Q: The target is the small subunit of assimilatory nitrite reductase [NAD(P)H] from Planctomycetota: MSEFETVGKVSDFEENVGQAHPVNGRMVAVFMRNGEFSAIDDLCPHMGASLAEGHVEEDTVTCPWHAWRFCIKDGTWEDNPRVKVDSFEVRVVGEDVQVRVND

The starting antibody Fv, with its heavy chain (HC) and light chain (LC) each numbered sequentially, is: VH: QVQLQESGPGLVKPSETLSLTCTVSGYSISRSGIWGWIRQPPGKGLEWIGSILHNGVAFYNPSLKTRVTISVDTSKNQFSLKLSSVTAADTAVYYCARWSRELTKKRGGRGPRRVIWGQGTMVTVSS VL: QSALTQPPSASGSPGQSVTISCTGTSSDTRYMDYVSWYQQHPGKAPKLMIYEASKRPSGVPDRFSGSKSGNTASLTVSGLQAEDEADYYCSSPDGDGSTVFGGGTKLTVL

This is the structural model for those sequences.
């Protein structure tokens, strides 16, 4: 099991504003809502758009290219839950936001 | 370095199924990327066929959707194309490709887009 | 339902600049923000030259530049060199999650 990597401080994140971070060889979109952090693959499945740059509303992020909406917690596409991106474990230790991407 | 290599029969009879495999070396398909197929008829332009993620989720060109299947075998580090009921119009060079982003140390940013292509393989549909 | 229209050919003399256009059919011009340009020499796989309308991937010289205005994306090759003679394709996302390529432009260096 790979180690958690720090992607930033809690104070570096804004409500409903995603950030893309490299973690263990993958680009990860990290979101904060109501003090809770979520992490999904940043690579939109069919076109490679950055999900971290999408509009966040409630628990979904809208892909900037095609208006596809993904759940930020589990990576599922809202219109067809058989379509999903990977989701990743995220935690807060002290002021550090940490993400784990397994091999 | 990541490399993609197409393989499969170069000659397919009309009405049969065209079947190609892309073998990926230097990177695990199960990690990251959008894995796709593009074709180019002789003397003509590029046509996107479809793409697949390592988890089996696939997207297809609407004009080909009823005849095309793309699949992935992560244990062999390969992904494949099947195109059924071929005609002479399916004669083309077939490319496999990977769309990804380079990792970046910039906070909150996205890395440069990267596309890696195979060398291409010619498939002729003829009696 | 998007289509991308390119001129079939373009030409210029060494050292000059050439611009190749790529015009979409969608009323939503935001798709053109995500145009990619590919260069293809005969017998070779295409190479990504521009992405997201104006950005260059690592290793692409800055004499290749891209821009977008409304529903038209443009690739400009400045300081034209003999090796720039190739086919150039634009591509963009479509509203259904697919990718569309333009018909291609053959660039000739005179």
């Amino acid at each position: 099991m790979s180690e958690f990597e720090t992607v930033g401080k809690v104070s570096d994140f804004e409500e409903n504003v995603g950030q893309a971070h490299p973690v263990n060889g993958r680009m990860v979109a990290v979101f904060m809502r109501n003090g809770e952090f979520s992490a999904i693959d940043d690579l939109c499945p069919h076109m490679g758009a950055s999900l971290a740059e999408g509009h966040v509303e409630e628990d979904t992020v809208t892909c900037p290219w095609h208006a596809w909406r993904f759940c930020i917690k589990d990576g599922t596409w809202e219109d067809n839950p058989r379509v999903k991106v990977d989701s990743f474990e995220v935690r807060v230790v002290g002021e550090d936001v940490q993400v784990r991407v397994n091999d | 370095q990541v490399q993609l290599q197409e393989s499969g029969p170069g000659l397919v009879k009309p009405s049969e199924t065209l079947s190609l495999t892309c073998t990926v070396s230097g990177y695990s398909i199960s990690r990251s990327g959008i894995w796709g197929w593009i074709r180019q008829p002789p003397g003509k332009g590029l046509e996107w066929i479809g793409s697949i993620l390592h988890n089996g989720v696939a997207f297809y060109n609407p004009s080909l959707k009823t005849r095309v299947t793309i699949s992935v075998d992560t244990s062999k580090n390969q992904f494949s194309l099947k195109l059924s009921s071929v005609t002479a119009a399916d004669t083309a060079v077939y490319y496999c490709a990977r769309w990804s982003r380079e990792l970046t140390k910039k906070r909150g940013g996205r890395g440069p887009r990267r596309v890696i292509w195979g060398q291409g393989t010619m498939v002729t549909v003829s009696s | 339902q998007s289509a991308l229209t390119q001129p079939p050919s373009a030409s210029g003399s060494p050292g000059q600049s050439v611009t190749i256009s790529c015009t979409g059919t969608s009323s939503d011009t935001r798709y053109m923000d995500y145009v990619s340009w590919y260069q293809q020499h005969p017998g070779k796989a295409p190479k990504l030259m521009i992405y997201e309308a104006s950005k260059r991937p690592s290793g692409v010289p800055d004499r290749f530049s891209g821009s977008k205005s409304g529903n038209t994306a443009s690739l400009t090759v400045s300081g034209l060199q003999a090796e720039d003679e190739a086919d150039y394709y634009c591509s963009s996302p479509d509203g259904d999650g697919s990718t569309v390529f333009g018909g291609g432009t053959k660039l000739t260096v005179l």

A: All structures and binding effects here are predicted from computer models, not measured.

Q: Is the HC G109->D variant predicted to bind the target less well than the starting design?

A: Yes, less well. G109, in CDR-H3, only grazes target A20 and M27, and with aspartate the complex cannot be modelled reliably. The loop may need glycine's flexibility, but such faint contacts do not settle the cause.

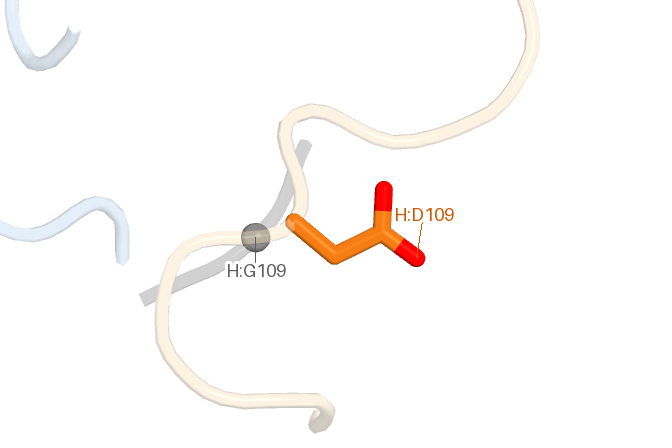
HC G109->D, with no target residue near enough to draw; close-ups show old side chains in gray, new ones in orange and target residues in blue. Here and below, any dashes link polar atoms that lie close in one sampled model; the text follows the consensus of the predictions, so the two can differ.

Q: Is the HC N55->D variant a weaker or stronger partner in the models?

A: Weaker, it appears. N55, in CDR-H2, hydrogen-bonds to the backbone of target K84, and the variant has no dependable binding position. Aspartate cannot donate a hydrogen bond as the amide can, which may be the problem.

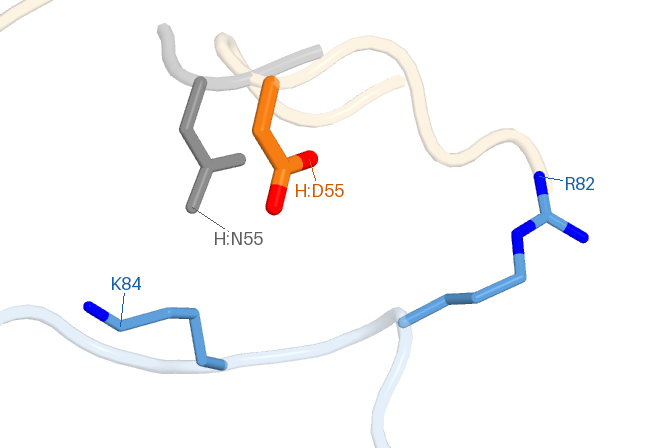
HC N55->D with target R82 and K84.

Q: Is the variant with HC F59->Y, HC K106->S, LC Y34->F and LC T99->S predicted to bind more strongly?

A: No, it appears to bind far more weakly. Originally, HC F59 rests against target P45 and W68, LC Y34 against target W65 and LC T99 against target M47, while HC K106 skims target A20. The new arrangement is too uncertain to read, and no single substitution can be blamed.

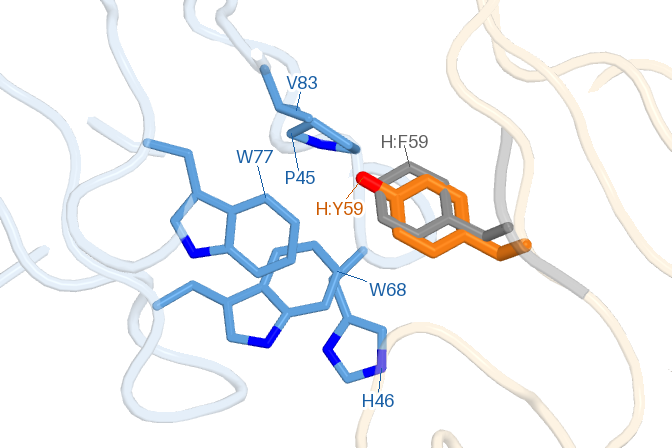
HC F59->Y with target P45, H46, W68, W77 and V83.

Q: With LC Y34->F alone, is predicted binding poorer than the incumbent's?

A: Yes, much poorer, and the model finds no convincing fit. Phenylalanine keeps the CDR-L1 ring that lies against target W65, so the missing hydroxyl seems to matter. This substitution could by itself account for the previous result.

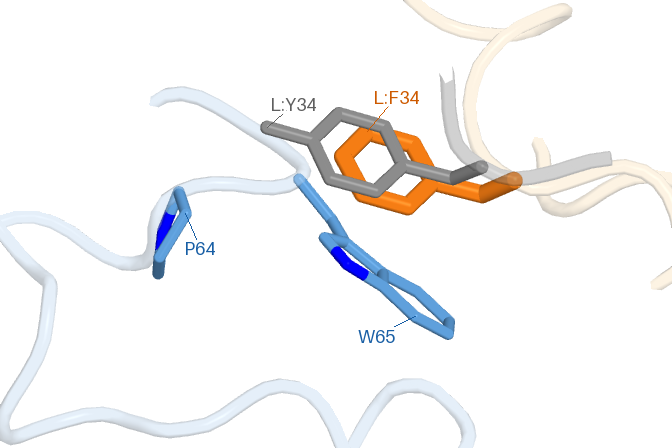
LC Y34->F with target P64 and W65.

Q: Do HC R31->L, HC G33->D, LC Y34->S and LC G95->Y make a weaker or stronger predicted partner?

A: Weaker, it appears, with no trustworthy placement. HC R31, in CDR-H1, hydrogen-bonds to the backbones of target N24 and N102, forms a salt bridge with target D103, and meets target R26 through both packing and a backbone hydrogen bond. Leucine lacks the polar tip, and serine removes the LC ring beside target W65. The glycines, near target L43 and H66 respectively, also gain bulk, so several causes are possible.

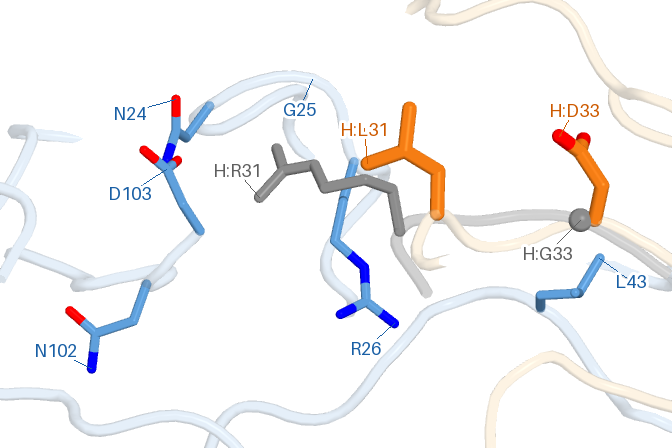
HC R31->L and HC G33->D with target N24, G25, R26, L43, N102 and D103.

Q: Is the variant with HC L53->R, HC N55->S, LC S92->N and LC D96->S expected to bind more strongly?

A: No, far more weakly, and its position on the target is unresolved. Arginine puts a long, charged side chain where HC L53 meets nonpolar target P45, and serine may be too short to reach the target K84 backbone. The two LC positions had little or no contact.

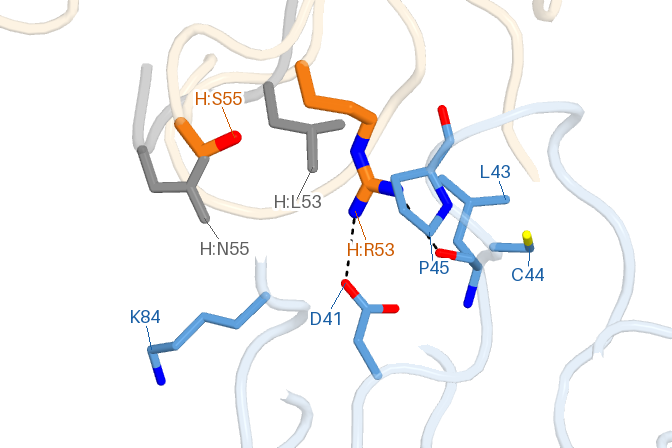
HC L53->R and HC N55->S with target D41, L43, C44, P45 and K84.

Q: Is the variant with LC Y34->W, LC P93->R and LC S98->P predicted to bind less well?

A: Yes, far less well, so the starting design remains the incumbent. LC Y34 and P93 both press against target W65, while LC S98 makes no lasting contact. Larger residues might crowd that tryptophan, though no reliable structure emerges to show it.

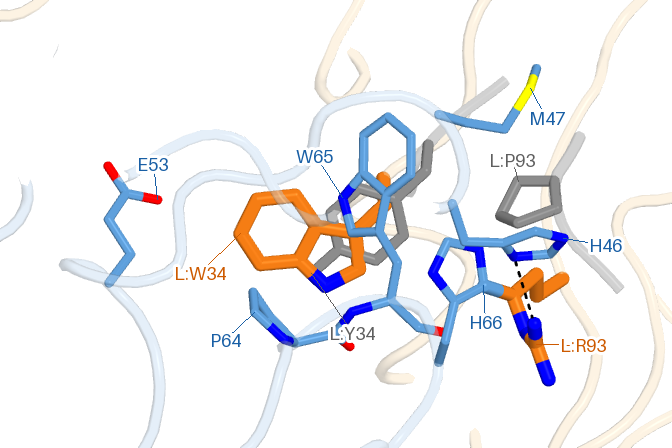
LC P93->R and LC Y34->W with target H46, M47, E53, P64, W65 and H66.

Q: Is the HC G111->S variant modelled as a weaker or stronger partner?

A: Stronger, it appears, and it becomes the incumbent. Glycine had no consistent contact, whereas serine brushes target M27. HC Y27 gains a hydrogen bond to the target G25 backbone and HC K105 meets target P22. Against that, HC G108 loses its backbone bond to target A20, HC R110 leaves target S50, and LC E52 nears the like-charged target E53. Serine may help mainly by reshaping CDR-H3.

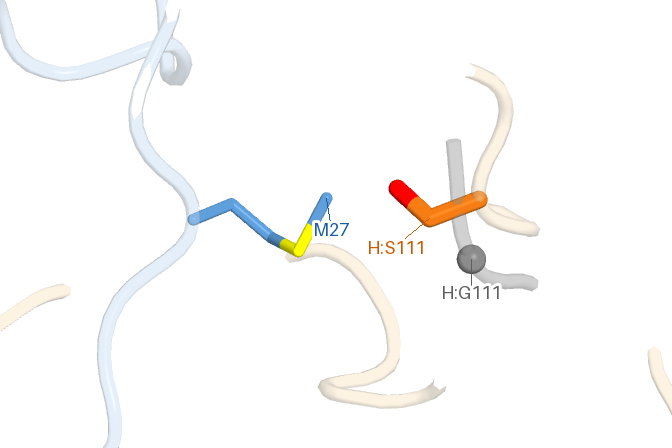
HC G111->S with target M27.

Q: Is the HC L103->P variant predicted to bind more strongly?

A: No, it appears to bind more weakly. Leucine covers target G25, R26 and M27, but proline reaches only G25. The recently gained HC Y27 and K105 contacts disappear, and new ones from HC R107 and G108 apparently do not compensate. In this setting, proline seems to cover too little of the patch.

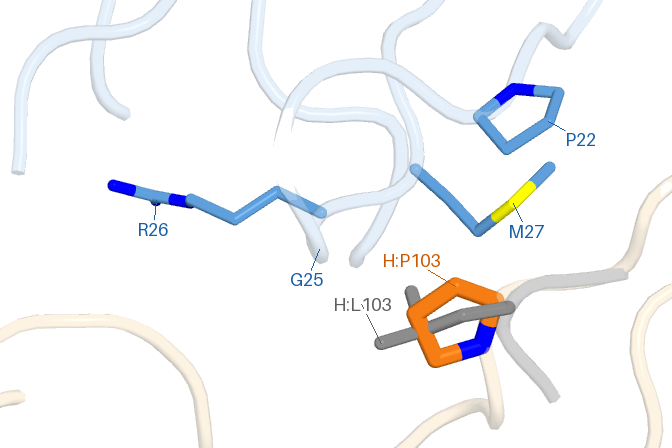
HC L103->P with target P22, G25, R26 and M27.

Q: Do HC R31->Q, HC S111->P and LC T99->S together lower predicted binding?

A: Yes, they lower it. HC P111 and LC S99 make fuller contact with target M27 and M47 respectively. Glutamine keeps the links to target N24 and R26, but loses the hydrogen bond to N102 and the salt bridge to D103, which is a plausible cause.

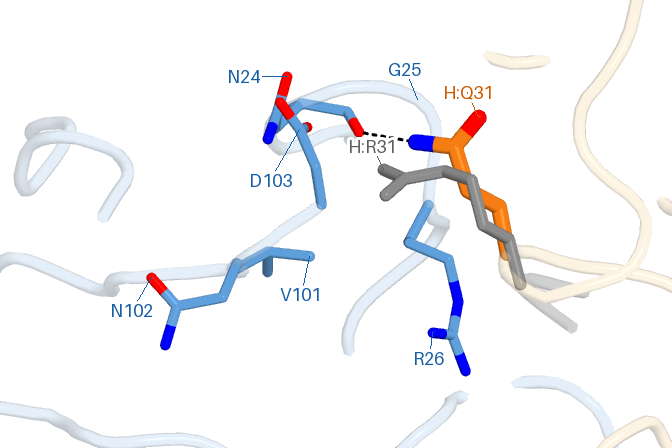
HC R31->Q with target N24, G25, R26, V101, N102 and D103.

Q: Is HC R31->T, on its own, expected to give a weaker or stronger partner?

A: Weaker, it appears. Threonine retains the contacts with target R26 but none with target N24, N102 or D103. This isolated change suggests that arginine's reach and charged tip are what count.

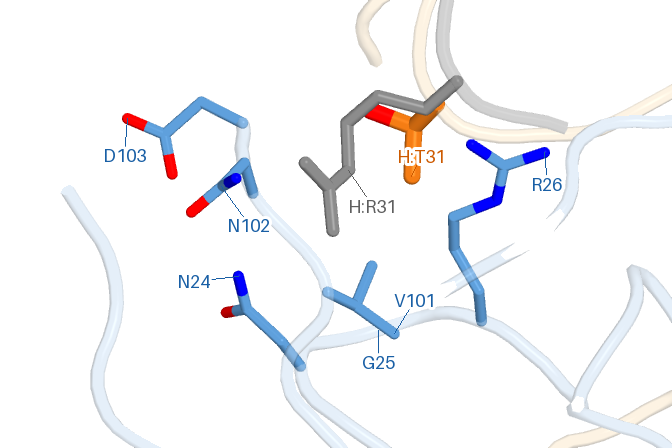
HC R31->T with target N24, G25, R26, V101, N102 and D103.

Q: Is the variant with HC V57->I, HC R113->L and LC T99->L predicted to bind more strongly?

A: Yes, it appears to, and all three carry forward. HC I57 keeps valine's contact with target V83. HC L113 settles against target G48, giving up arginine's hydrogen bond to the target M47 backbone and its contact with W65. LC L99 nestles against target M47, which threonine only grazed in the incumbent. Nonpolar packing around that methionine may explain the gain, but the credit is shared.

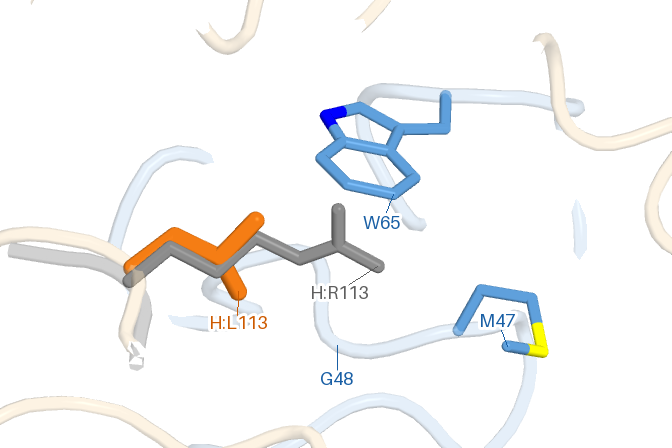
HC R113->L with target M47, G48 and W65.

Q: Is the variant with HC L53->T, HC L103->P, HC R107->H and HC R110->K predicted to bind less well?

A: No, better, making it the new incumbent. HC T53 still meets target P45, position 107 has no stable contact either way, and HC K110 gives up arginine's salt bridge to target E53. HC P103 now spans target P22, G25 and R26, more than when introduced alone, so its effect seems to depend on its neighbours. HC S111 gains a hydrogen bond to target D42 and HC R101 reaches target A49, while HC L113 leaves target G48. The loop may sit better as a whole.

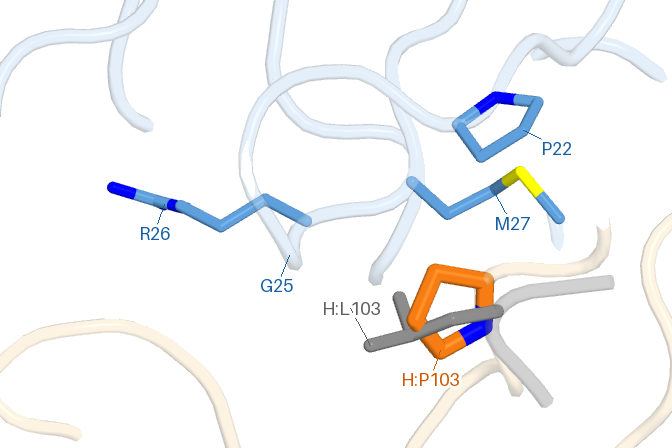
HC L103->P with target P22, G25, R26 and M27.

Q: Do HC I57->M, HC F59->L and HC T104->W give a weaker or stronger modelled partner?

A: Weaker, it appears. Methionine adds target W68 and W77 to isoleucine's contacts with target P45 and V83, but leucine keeps only W68 and lets go of P45. Tryptophan, like threonine, merely skims target P22 and M27. HC R31 also loses its salt bridge, HC Y27 its hydrogen bond and HC R101 its contact with target A49, perhaps outweighing the added packing.

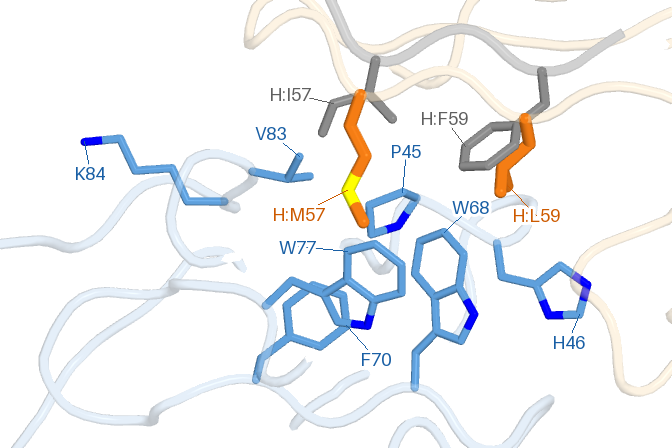
HC I57->M and HC F59->L with target P45, H46, W68, F70, W77, V83 and K84.

Q: Is the variant with HC R31->H, HC S51->F, HC T104->V and HC K110->R predicted to bind more strongly?

A: No, it appears to bind far more weakly. HC R110 restores the salt bridge to target E53, and HC V104 changes little, but HC H31 misses target N102 and D103. HC F51 lies against target P45 and M47, where serine only brushed M47, while HC T53 loses target P45 and HC N55 its bond to target K84. The bulky ring may displace CDR-H2, compounding the loss of arginine 31.

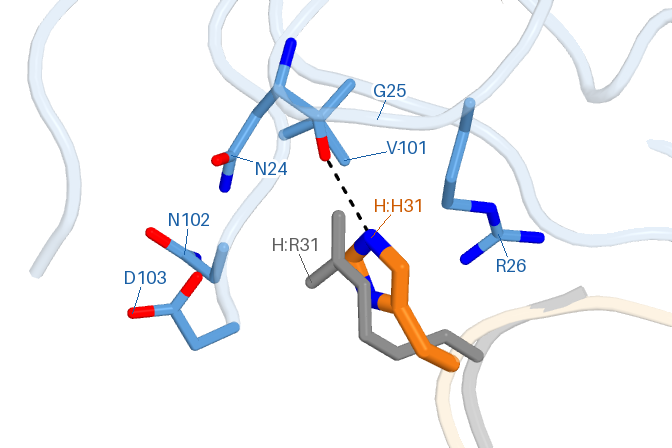
HC R31->H with target N24, G25, R26, V101, N102 and D103.

Q: Which design comes out best overall?

A: The one carrying HC L53->T, V57->I, L103->P, R107->H, R110->K, G111->S and R113->L, plus LC T99->L. It has a confidently modelled interface and is predicted to bind far better than the start.

Its sequence is: VH: QVQLQESGPGLVKPSETLSLTCTVSGYSISRSGIWGWIRQPPGKGLEWIGSITHNGIAFYNPSLKTRVTISVDTSKNQFSLKLSSVTAADTAVYYCARWSREPTKKHGGKSPLRVIWGQGTMVTVSS VL: QSALTQPPSASGSPGQSVTISCTGTSSDTRYMDYVSWYQQHPGKAPKLMIYEASKRPSGVPDRFSGSKSGNTASLTVSGLQAEDEADYYCSSPDGDGSLVFGGGTKLTVL

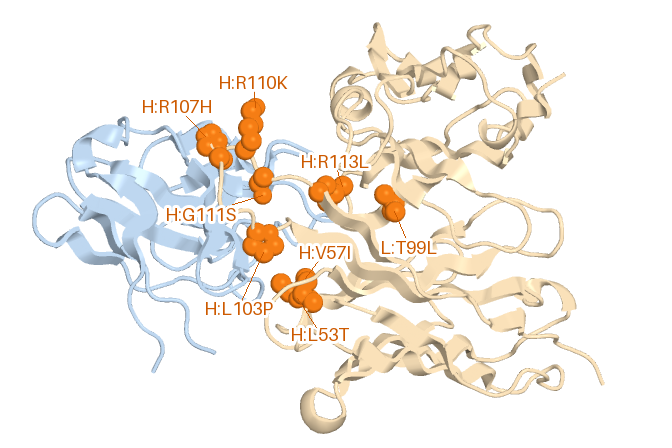
The whole final complex, with the target in pale blue, the binder in pale orange and side chains that differ from the start as orange spheres.

Q: What does this target want from a binder?

A: The predictions favor arginine at HC 31, long enough to reach target N24, N102 and D103, and tyrosine at LC 34. In the final model that tyrosine lies against target W65 and hydrogen-bonds to the target P64 backbone, which may explain why phenylalanine falls short. HC N55 and H54 supply polar partners for target K84 and D86.

They also favor nonpolar cover for target P45, M47, W68 and V83, shared among HC I34, W48, I57, F59 and W99 and LC L99, with LC P93 against target W65 and H66. In CDR-H3, a small polar serine at HC 111 suits target M27 and D42, and HC R101 bonds to the target G48 backbone, while proline at HC 103 is favored only in combination.

The models argue against replacing HC R31 or LC Y34, against aspartate at HC 55 or 109 and, less certainly, against bulky residues at HC 51 or 53. Extra contacts appear to help little when the existing anchors slip.